# Designing a minibinder against Head Tail Connector Protein

The target was Head Tail Connector Protein.

Target sequence: MNVDLLTMLKVDLGITAEAYNDRLYADLQAAKSYIAREGITLNETIEDDQLVVQYAAWLWRKRGGDEQSSMPRMLRYLLNNRLFSEKMRGNDDG

Starting binder: SNEIEELKKLVKEAAESIGDPEKMMQAVKEFLKFALKVIDKIPDPKKAIRHQKILKKINRAMMERDYEKALKLVKKLAEELIESIEEEEQ

Computed backbone of the complex, before any changes:
Amino acid sequence: MNVDLLTMLKVDLGITAEAYNDRLYADLQAAKSYIAREGITLNETIEDDQLVVQYAAWLWRKRGGDEQSSMPRMLRYLLNNRLFSEKMRGNDDG
Amino acid sequence: SNEIEELKKLVKEAAESIGDPEKMMQAVKEFLKFALKVIDKIPDPKKAIRHQKILKKINRAMMERDYEKALKLVKKLAEELIESIEEEEQ
């Protein structure tokens, strides 16, 4: 069963208006792209869906906020763990 | 009133699904989607913010797989949304 990432993102950010859906969707697509560029092959697991949502939420804060925000510690932690898992798979294959 | 009946239906679906994690995830997701639409129509920003905080707690409970907590919060939010809808229909 596919998780509705837009709903998860909207709930996380506290955004109910449908007027923002296109911008939020764009942030989800950008998040997937950035995560893939780090060498992570995303699966439709709950953990990967959370990673995408957390990354997209950060992109939203950077774009729409009035302060430059660095990557949240939890997001960095989740990315590092996932990168470690990806490298173990790649090392295993050689 | 149609929104009130839909909220009641969605709460019932979640309550009936609590013994099956896959069904529970689907039922709560449908509730969250509908609740977002209802909250978007609530003009009082203090009520809207409170409702959104409960939504976030539901999402967190589901991520923790605490389905009993999630259902309690779903029922709580539905009751508060129904009250908000009834106040606007004055």
């Amino acid at each position: 069963m596919n998780v509705d990432l837009l709903t998860m993102l909207k709930v996380d950010l506290g955004i109910t208006a449908e007027a923002y859906n296109d911008r939020l969707y764009a942030d989800l697509q950008a998040a997937k792209s950035y995560i893939a560029r780090e060498g992570i092959t995303l699966n439709e697991t709950i953990e990967d869906d959370q990673l995408v949502v957390q990354y997209a939420a950060w992109l939203w804060r950077k774009r729409g906020g009035d302060e430059q925000s660095s990557m949240p510690r939890m997001l960095r932690y989740l990315l590092n763990n996932r990168l470690f898992s990806e490298k173990m798979r790649g090392n295993d294959d050689g | 009133s149609n929104e009130i009946e839909e909220l009641k239906k969605l709460v019932k679906e979640a309550a009936e699904s609590i013994g099956d994690p896959e069904k529970m995830m689907q039922a709560v997701k449908e509730f969250l989607k509908f609740a977002l639409k209802v909250i978007d129509k609530i003009p009082d920003p203090k009520k809207a913010i409170r409702h959104q905080k409960i939504l976030k707690k539901i999402n967190r409970a589901m991520m923790e797989r605490d389905y009993e907590k999630a259902l309690k919060l779903v029922k709580k939010l539905a009751e508060e949304l129904i009250e908000s809808i009834e106040e606007e229909e004055q």

Every structure and outcome here was computed rather than measured, with each effect drawn from a comparison of predicted interfaces.

## Around the target's Thr16 loop

We begin with I39N and D40Y, neighbors on the binder's second helix. For this pair, the model expected binding to fall. Ile39 had rested against the target's Thr16, while Asp40 had hydrogen-bonded to that threonine and to the backbone of target Ala17. The variant could not be placed reliably. Losing both a nonpolar contact and a compact hydrogen-bond acceptor may have loosened the hold on this loop. The starting design remained our template, the design on which new mutations were made.

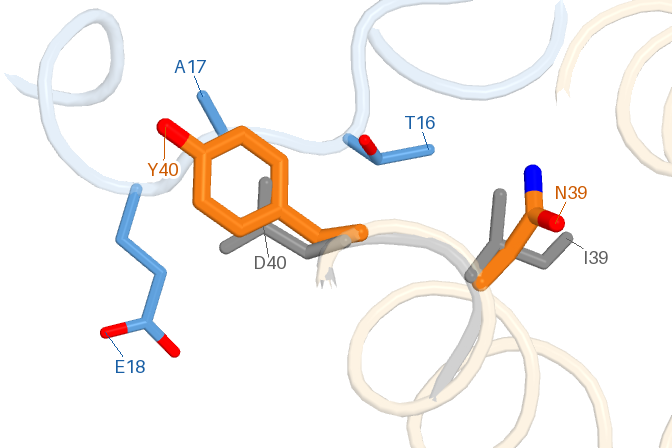
I39N and D40Y overlaid on the template's pose, with old side chains in gray, new ones in orange, and target Thr16, Ala17 and Glu18 in blue. In every panel, a dashed line is a polar contact in that particular model; only those that persist from model to model count as bonds in the text.

Round two combined E22T and Q52E. According to the prediction, they made the binder worse at holding the target. Glu22, on helix 2, had no regular partner, whereas Gln52, on helix 3, had lain against target Gly14 and Thr16. No convincing complex emerged. Perhaps a negative charge was costly so close to the loop, though E22T may have contributed.

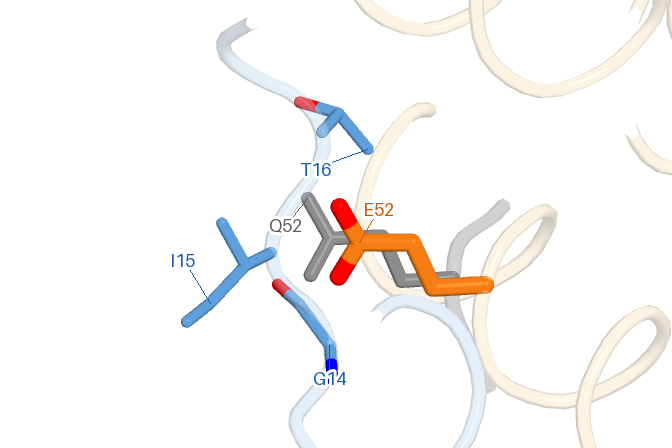
Q52E beside target Gly14, Ile15 and Thr16.

Next, Q52I was assessed alone, and the computed verdict was a gain. Isoleucine gave up the contact with target Gly14 but stayed against Thr16. Remember that threonine carries a methyl group as well as a hydroxyl, so a branched hydrocarbon may suit it better than a flexible amide does. Q52I entered the template.

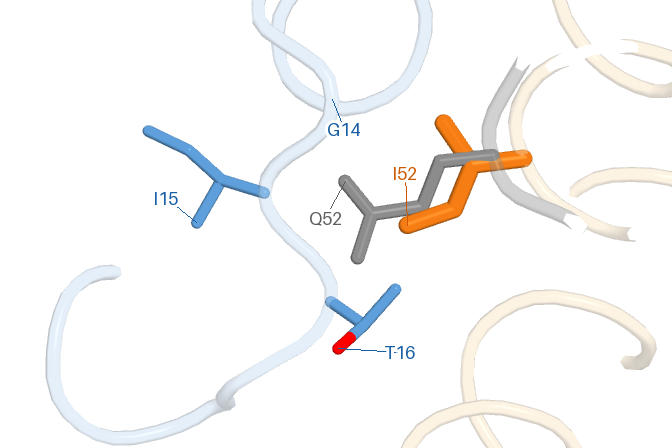
Q52I beside target Gly14, Ile15 and Thr16.

## The target's helices and the adjoining loop

Round four brought K29L on helix 2 and M63Y on helix 3. What they produced was tighter predicted binding. Lys29 had leaned on target Val3, while leucine only grazed Val3, Thr7 and Met8. Tyr63 lay against target Gln50, as methionine had. A less polar residue at 29 or a broader surface at 63 could have helped, but we cannot separate the two. Both were carried forward.

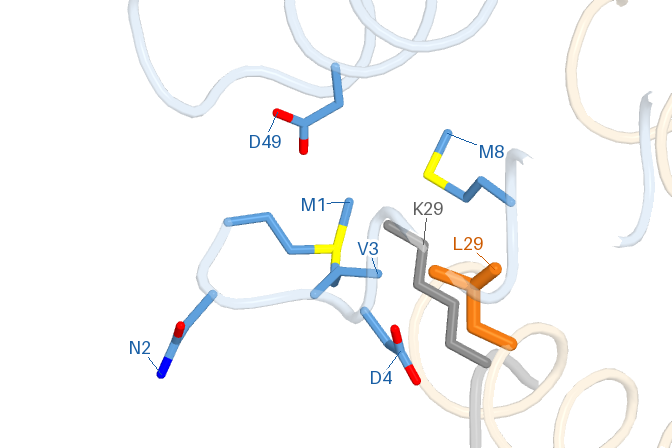
K29L near the start of the target chain, including Val3, Asp4 and Met8.

Then came D40Y with Y63T, a match with the target that was modelled as unfavorable. Asp40 had held target Thr16 and Ala17, and Tyr63 had met target Gln50. Neither replacement kept a consistent partner, so the binder lost attachments at both ends of the interface. The template stood.

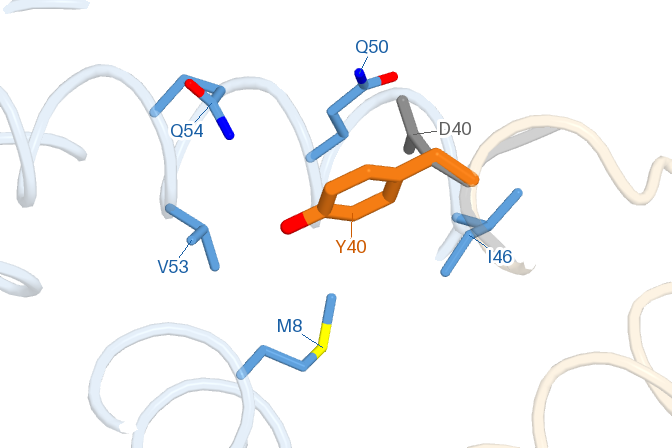
D40Y, with the old binder overlaid on the new pose and target Met8, Ile46 and Gln50 among the residues drawn.

In round six, the predicted outcome of D40E and L55F was a greatly destabilized complex. Asp40 had been bonded to target Thr16, and Leu55 of helix 3 had sat against target Val11. Now there was no dependable arrangement to inspect. Both mutations kept the general chemistry while adding size, which suggests a problem of fit at one site or both.

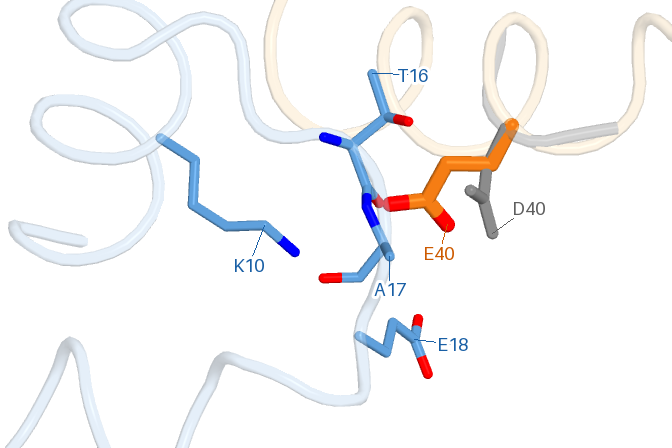
D40E overlaid on the template's pose, near target Lys10, Thr16 and Ala17.

For N59W with Y63R, both on helix 3, the model expected binding to hold roughly steady. Asn59 had touched target Val11, and tryptophan reached Met8 as well. Arg63 stayed against target Gln50 and formed a salt bridge with Asp12. Why did those extra contacts bring no clear benefit? Possibly they only made up for losing the tyrosine ring. Neither mutation was adopted.

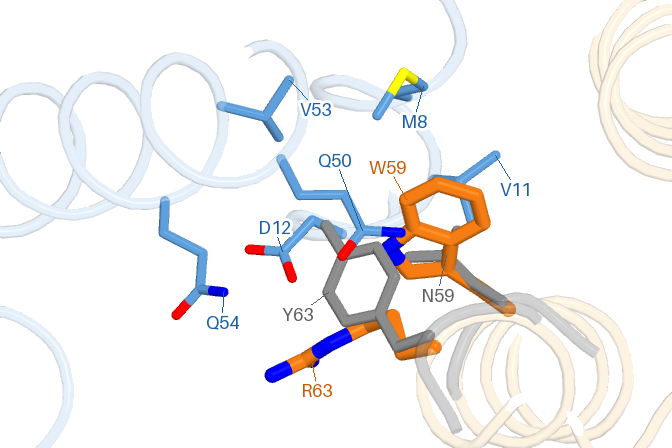
N59W and Y63R with target Met8, Val11, Asp12 and Gln50.

Round eight paired L36E with Y63F. According to the prediction, the binder became far worse at holding the target. Leu36 of helix 2 had nestled against target Lys10 and Thr16, and Tyr63 against Gln50, but the variant had no clear placement. Phenylalanine merely lacks a hydroxyl, whereas glutamate puts a charge where it would be hard to hydrate. That makes L36E the likelier cause, although it was not tested alone.

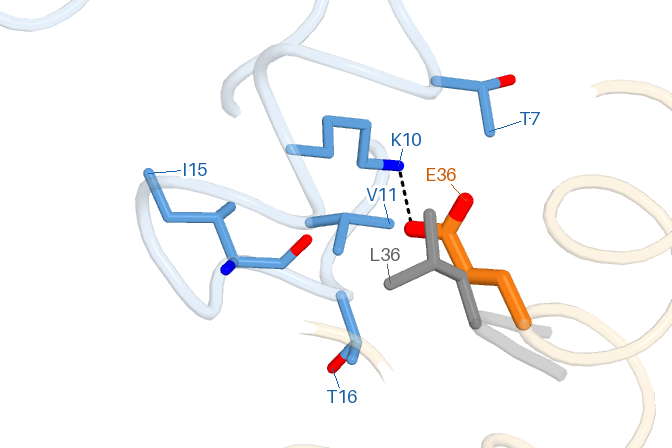
L36E among target Thr7, Lys10, Val11 and Thr16.

K33E and L55R were assessed together, and the computed verdict was a heavy loss. In the template, Lys33 of helix 2 formed a salt bridge with target Asp4, and Leu55 covered target Val11. With no trustworthy complex, we can only reason from chemistry: glutamate could repel the aspartate, and arginine would bring a charge against a nonpolar valine.

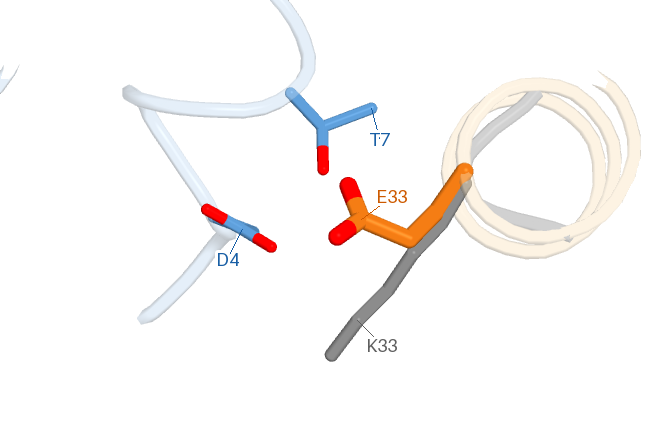
K33E overlaid on the template's pose, near target Asp4 and Thr7.

What K33L and D40M produced in round ten was much weaker predicted binding. The model could not settle how the proteins met. Leucine cannot recreate the salt bridge to target Asp4, and methionine is a poor substitute for aspartate in a hydrogen bond to target Thr16. Helix 2 may therefore have lost the polar contacts that positioned it.

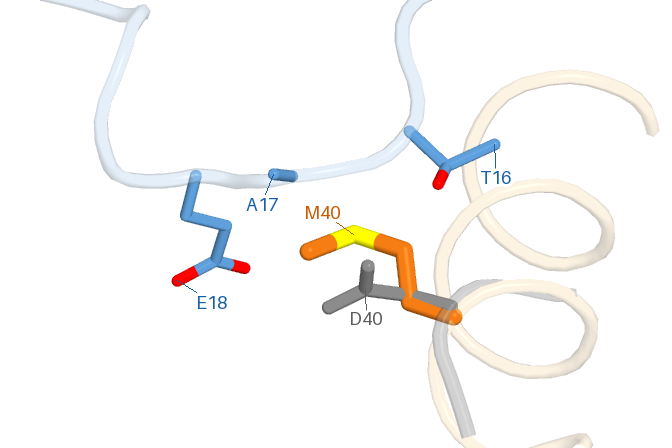
D40M overlaid on the template's pose, near target Thr16, Ala17 and Glu18.

Round eleven set D40E and Y63Q against the target, and the prediction was unfavorable. Glu40 still touched target Thr16 and Ala17, but the hydrogen bond to Thr16 was gone. Gln63 kept its contact with target Gln50 and even added a hydrogen bond. One extra methylene at position 40 seems to have misplaced the carboxylate, though removing the ring at 63 may also have mattered. The template was unchanged.

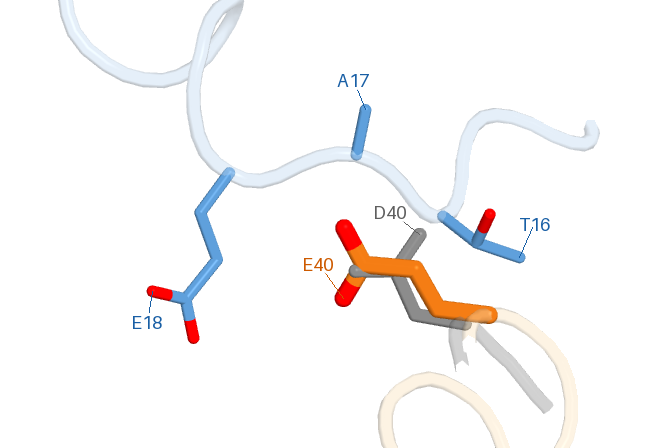
D40E beside target Thr16, Ala17 and Glu18.

## The binder's third helix and the loop beyond

The predicted outcome of K56M, a single mutation on helix 3, was a severely destabilized complex. Lys56 had only brushed the target from Val11 through Gly14, yet the methionine variant found no credible binding position. Such light contacts do not explain so large an effect. Methionine is similarly long but uncharged, so a positive charge near target Asp12 may have been important.

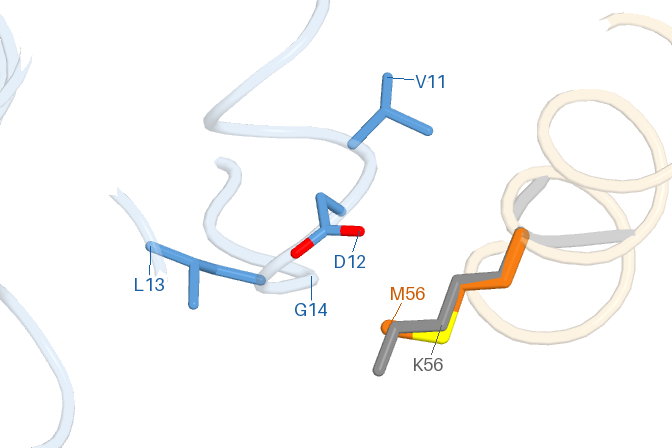
K56M overlaid on the template's pose, beside target Val11, Asp12, Leu13 and Gly14.

For R65Y, in the loop after helix 3, the model expected binding to stay about level. Arg65 had no lasting contact in this template, and tyrosine just skimmed target Ile46. A glancing touch at the rim presumably buried too little surface to matter, and the arginine stayed.

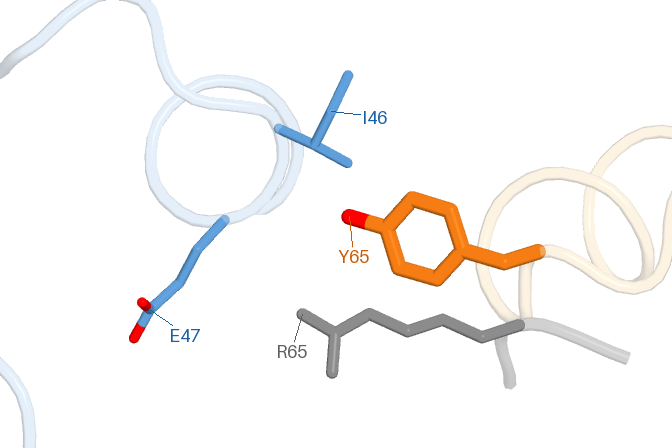
R65Y near target Ile46 and Glu47.

According to the prediction, K56L with R65E left the binder less able to hold the target. The binder also sat differently. In place of lysine's light contacts, Leu56 pressed against target Asp12, while position 65, previously free, came just within reach of target Arg73. Both mutations made the binder more negative, which may have disfavored its original position near target Asp12 and Glu47.

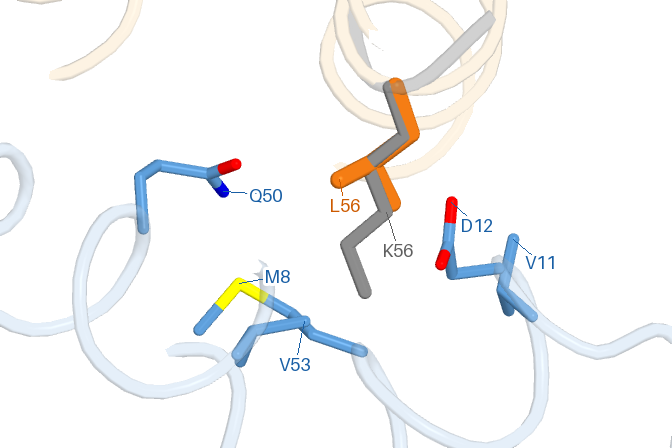
K56L, with the old binder overlaid on the new pose, near target Met8, Val11 and Asp12.

Round fifteen assessed L32Y and K56P, and the computed verdict was a large loss. Leu32 of helix 2 had rested on target Val11, with Lys56 close by, and the variant gave no reliable complex. Tyrosine may have crowded the valine, while proline removes the charge and tends to disrupt a helix. Either could have been enough.

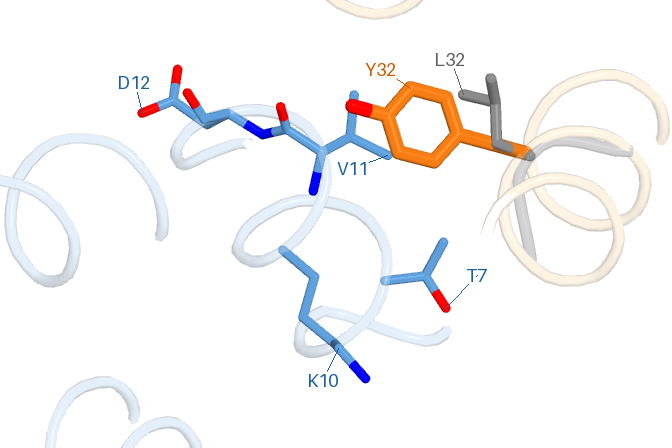
L32Y overlaid on the template's pose, near target Thr7, Lys10 and Val11.

What K56R produced was essentially unaltered predicted binding. Arginine hydrogen-bonded to the backbone of target Asp12, but also approached the positive charge of target Arg61. Elsewhere, binder Glu22 met target Met1, and binder Tyr63 met target Gln54. Of the replacements tried at 56, only this one kept the charge and only this one was tolerated, which supports an electrostatic role. The template retained lysine.

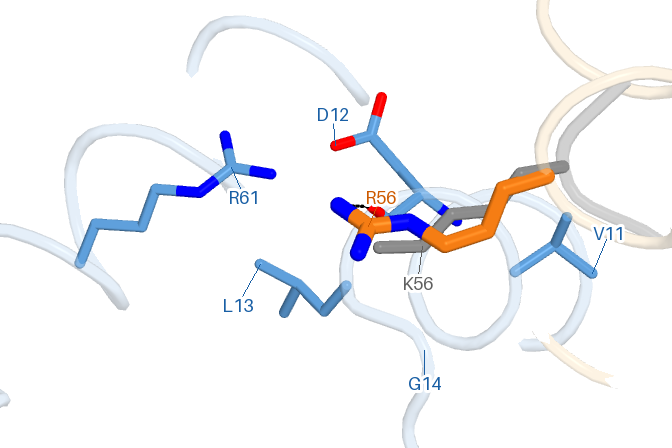
K56R with target Val11, Asp12 and Arg61.

Round seventeen set N59L and E64A, both on helix 3, against the target, and the prediction was strongly favorable. Where Asn59 had contacted only target Val11, leucine lay across both Met8 and Val11. Position 64 had no regular partner before or after. Binder Lys56 also settled against target Val11, and binder Tyr63 gained target Met8 and Ile46.

The natural inference is that leucine matched this hydrophobic patch and let the helix seat more snugly. Tryptophan had reached the same residues without a gain, perhaps because of its bulk or the accompanying Y63R. Still, alanine favors helices, and E64A may have helped indirectly. Both mutations joined the template.

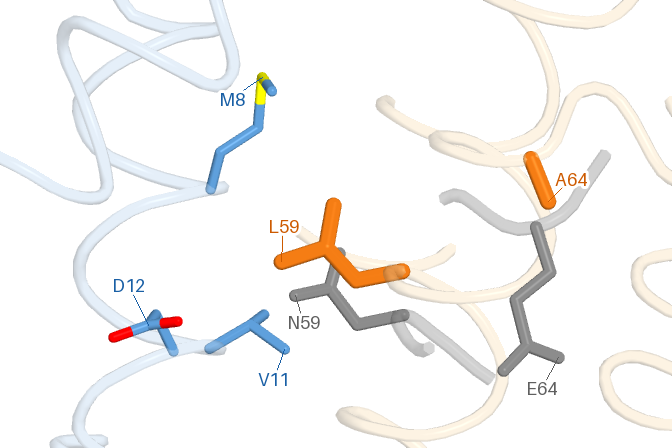
N59L and E64A with target Met8, Val11 and Asp12.

## The binder's outer surface and the edge of the Val11 patch

The predicted outcome of N2R was a complex left much as it was. This position, at the start of the binder's first helix, made no sustained contact with the target as either asparagine or arginine. The added charge was probably too distant to matter, and it was not kept.

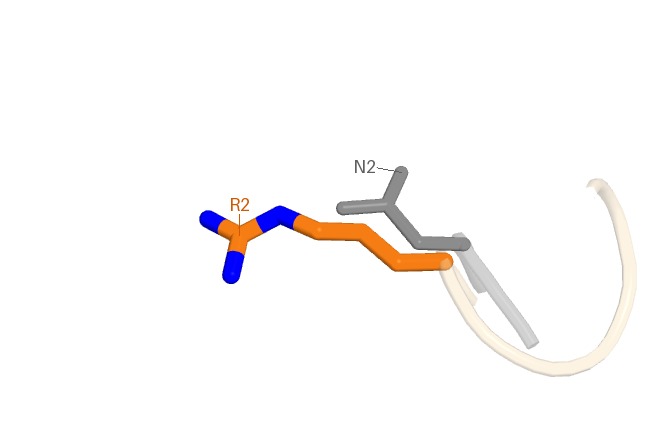
N2R, with no target residue close enough to be drawn.

For K53R with L55A, on helix 3, the model expected binding to hold about even. Neither residue at 53 engaged the target. Ala55 only grazed target Val11, where leucine had made fuller contact, and binder Glu22 picked up target Met1. Position 55 thus seemed able to shrink, whereas the larger phenylalanine and arginine had each been part of a heavy loss. The template stayed as it was.

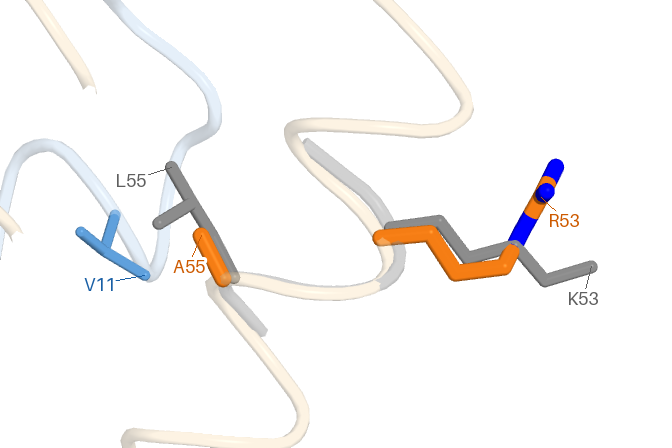
L55A and K53R with target Val11.

## The interface as a whole

The best design was the template from round seventeen, carrying K29L, Q52I, N59L, M63Y and E64A. Its predicted binding was far better than that of the starting design, and its interface was modelled with confidence.

Final binder: SNEIEELKKLVKEAAESIGDPEKMMQAVLEFLKFALKVIDKIPDPKKAIRHIKILKKILRAMYARDYEKALKLVKKLAEELIESIEEEEQ

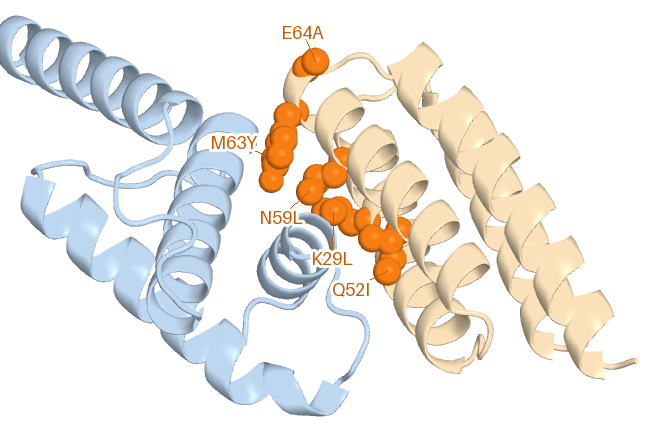
The final complex, with the target in pale blue, the binder in pale orange, and side chains that differ from the start as orange spheres.

So what did this target want from a binder? The predictions favored a hydrophobic center, with binder Leu29, Leu32, Leu36 and Leu59 covering the patch around target Met8 and Val11. Leu55 joined them, although alanine was tolerated there. At one end, binder Ile39 and Ile52 flanked target Thr16, while the short carboxylate of Asp40 hydrogen-bonded to that threonine and to the backbone of target Ala17. At the other, the broad ring of binder Tyr63 met target Met8, Ile46 and Gln50. Binder Arg65 ended in a salt bridge with target Glu47, though it had been replaceable earlier.

The predictions also favored lysine or arginine at binder position 56, however slight its contacts looked. They disfavored every variant that replaced Asp40, even with glutamate, along with those that put an acid at 36 or 52, removed Lys33, or added bulk at 32 or 55. Those warnings came from paired mutations, so each is tentative. Overall, the predictions favored leucine-sized nonpolar side chains over the target's helix, an aspartate at its loop, and a positive charge near its Asp12.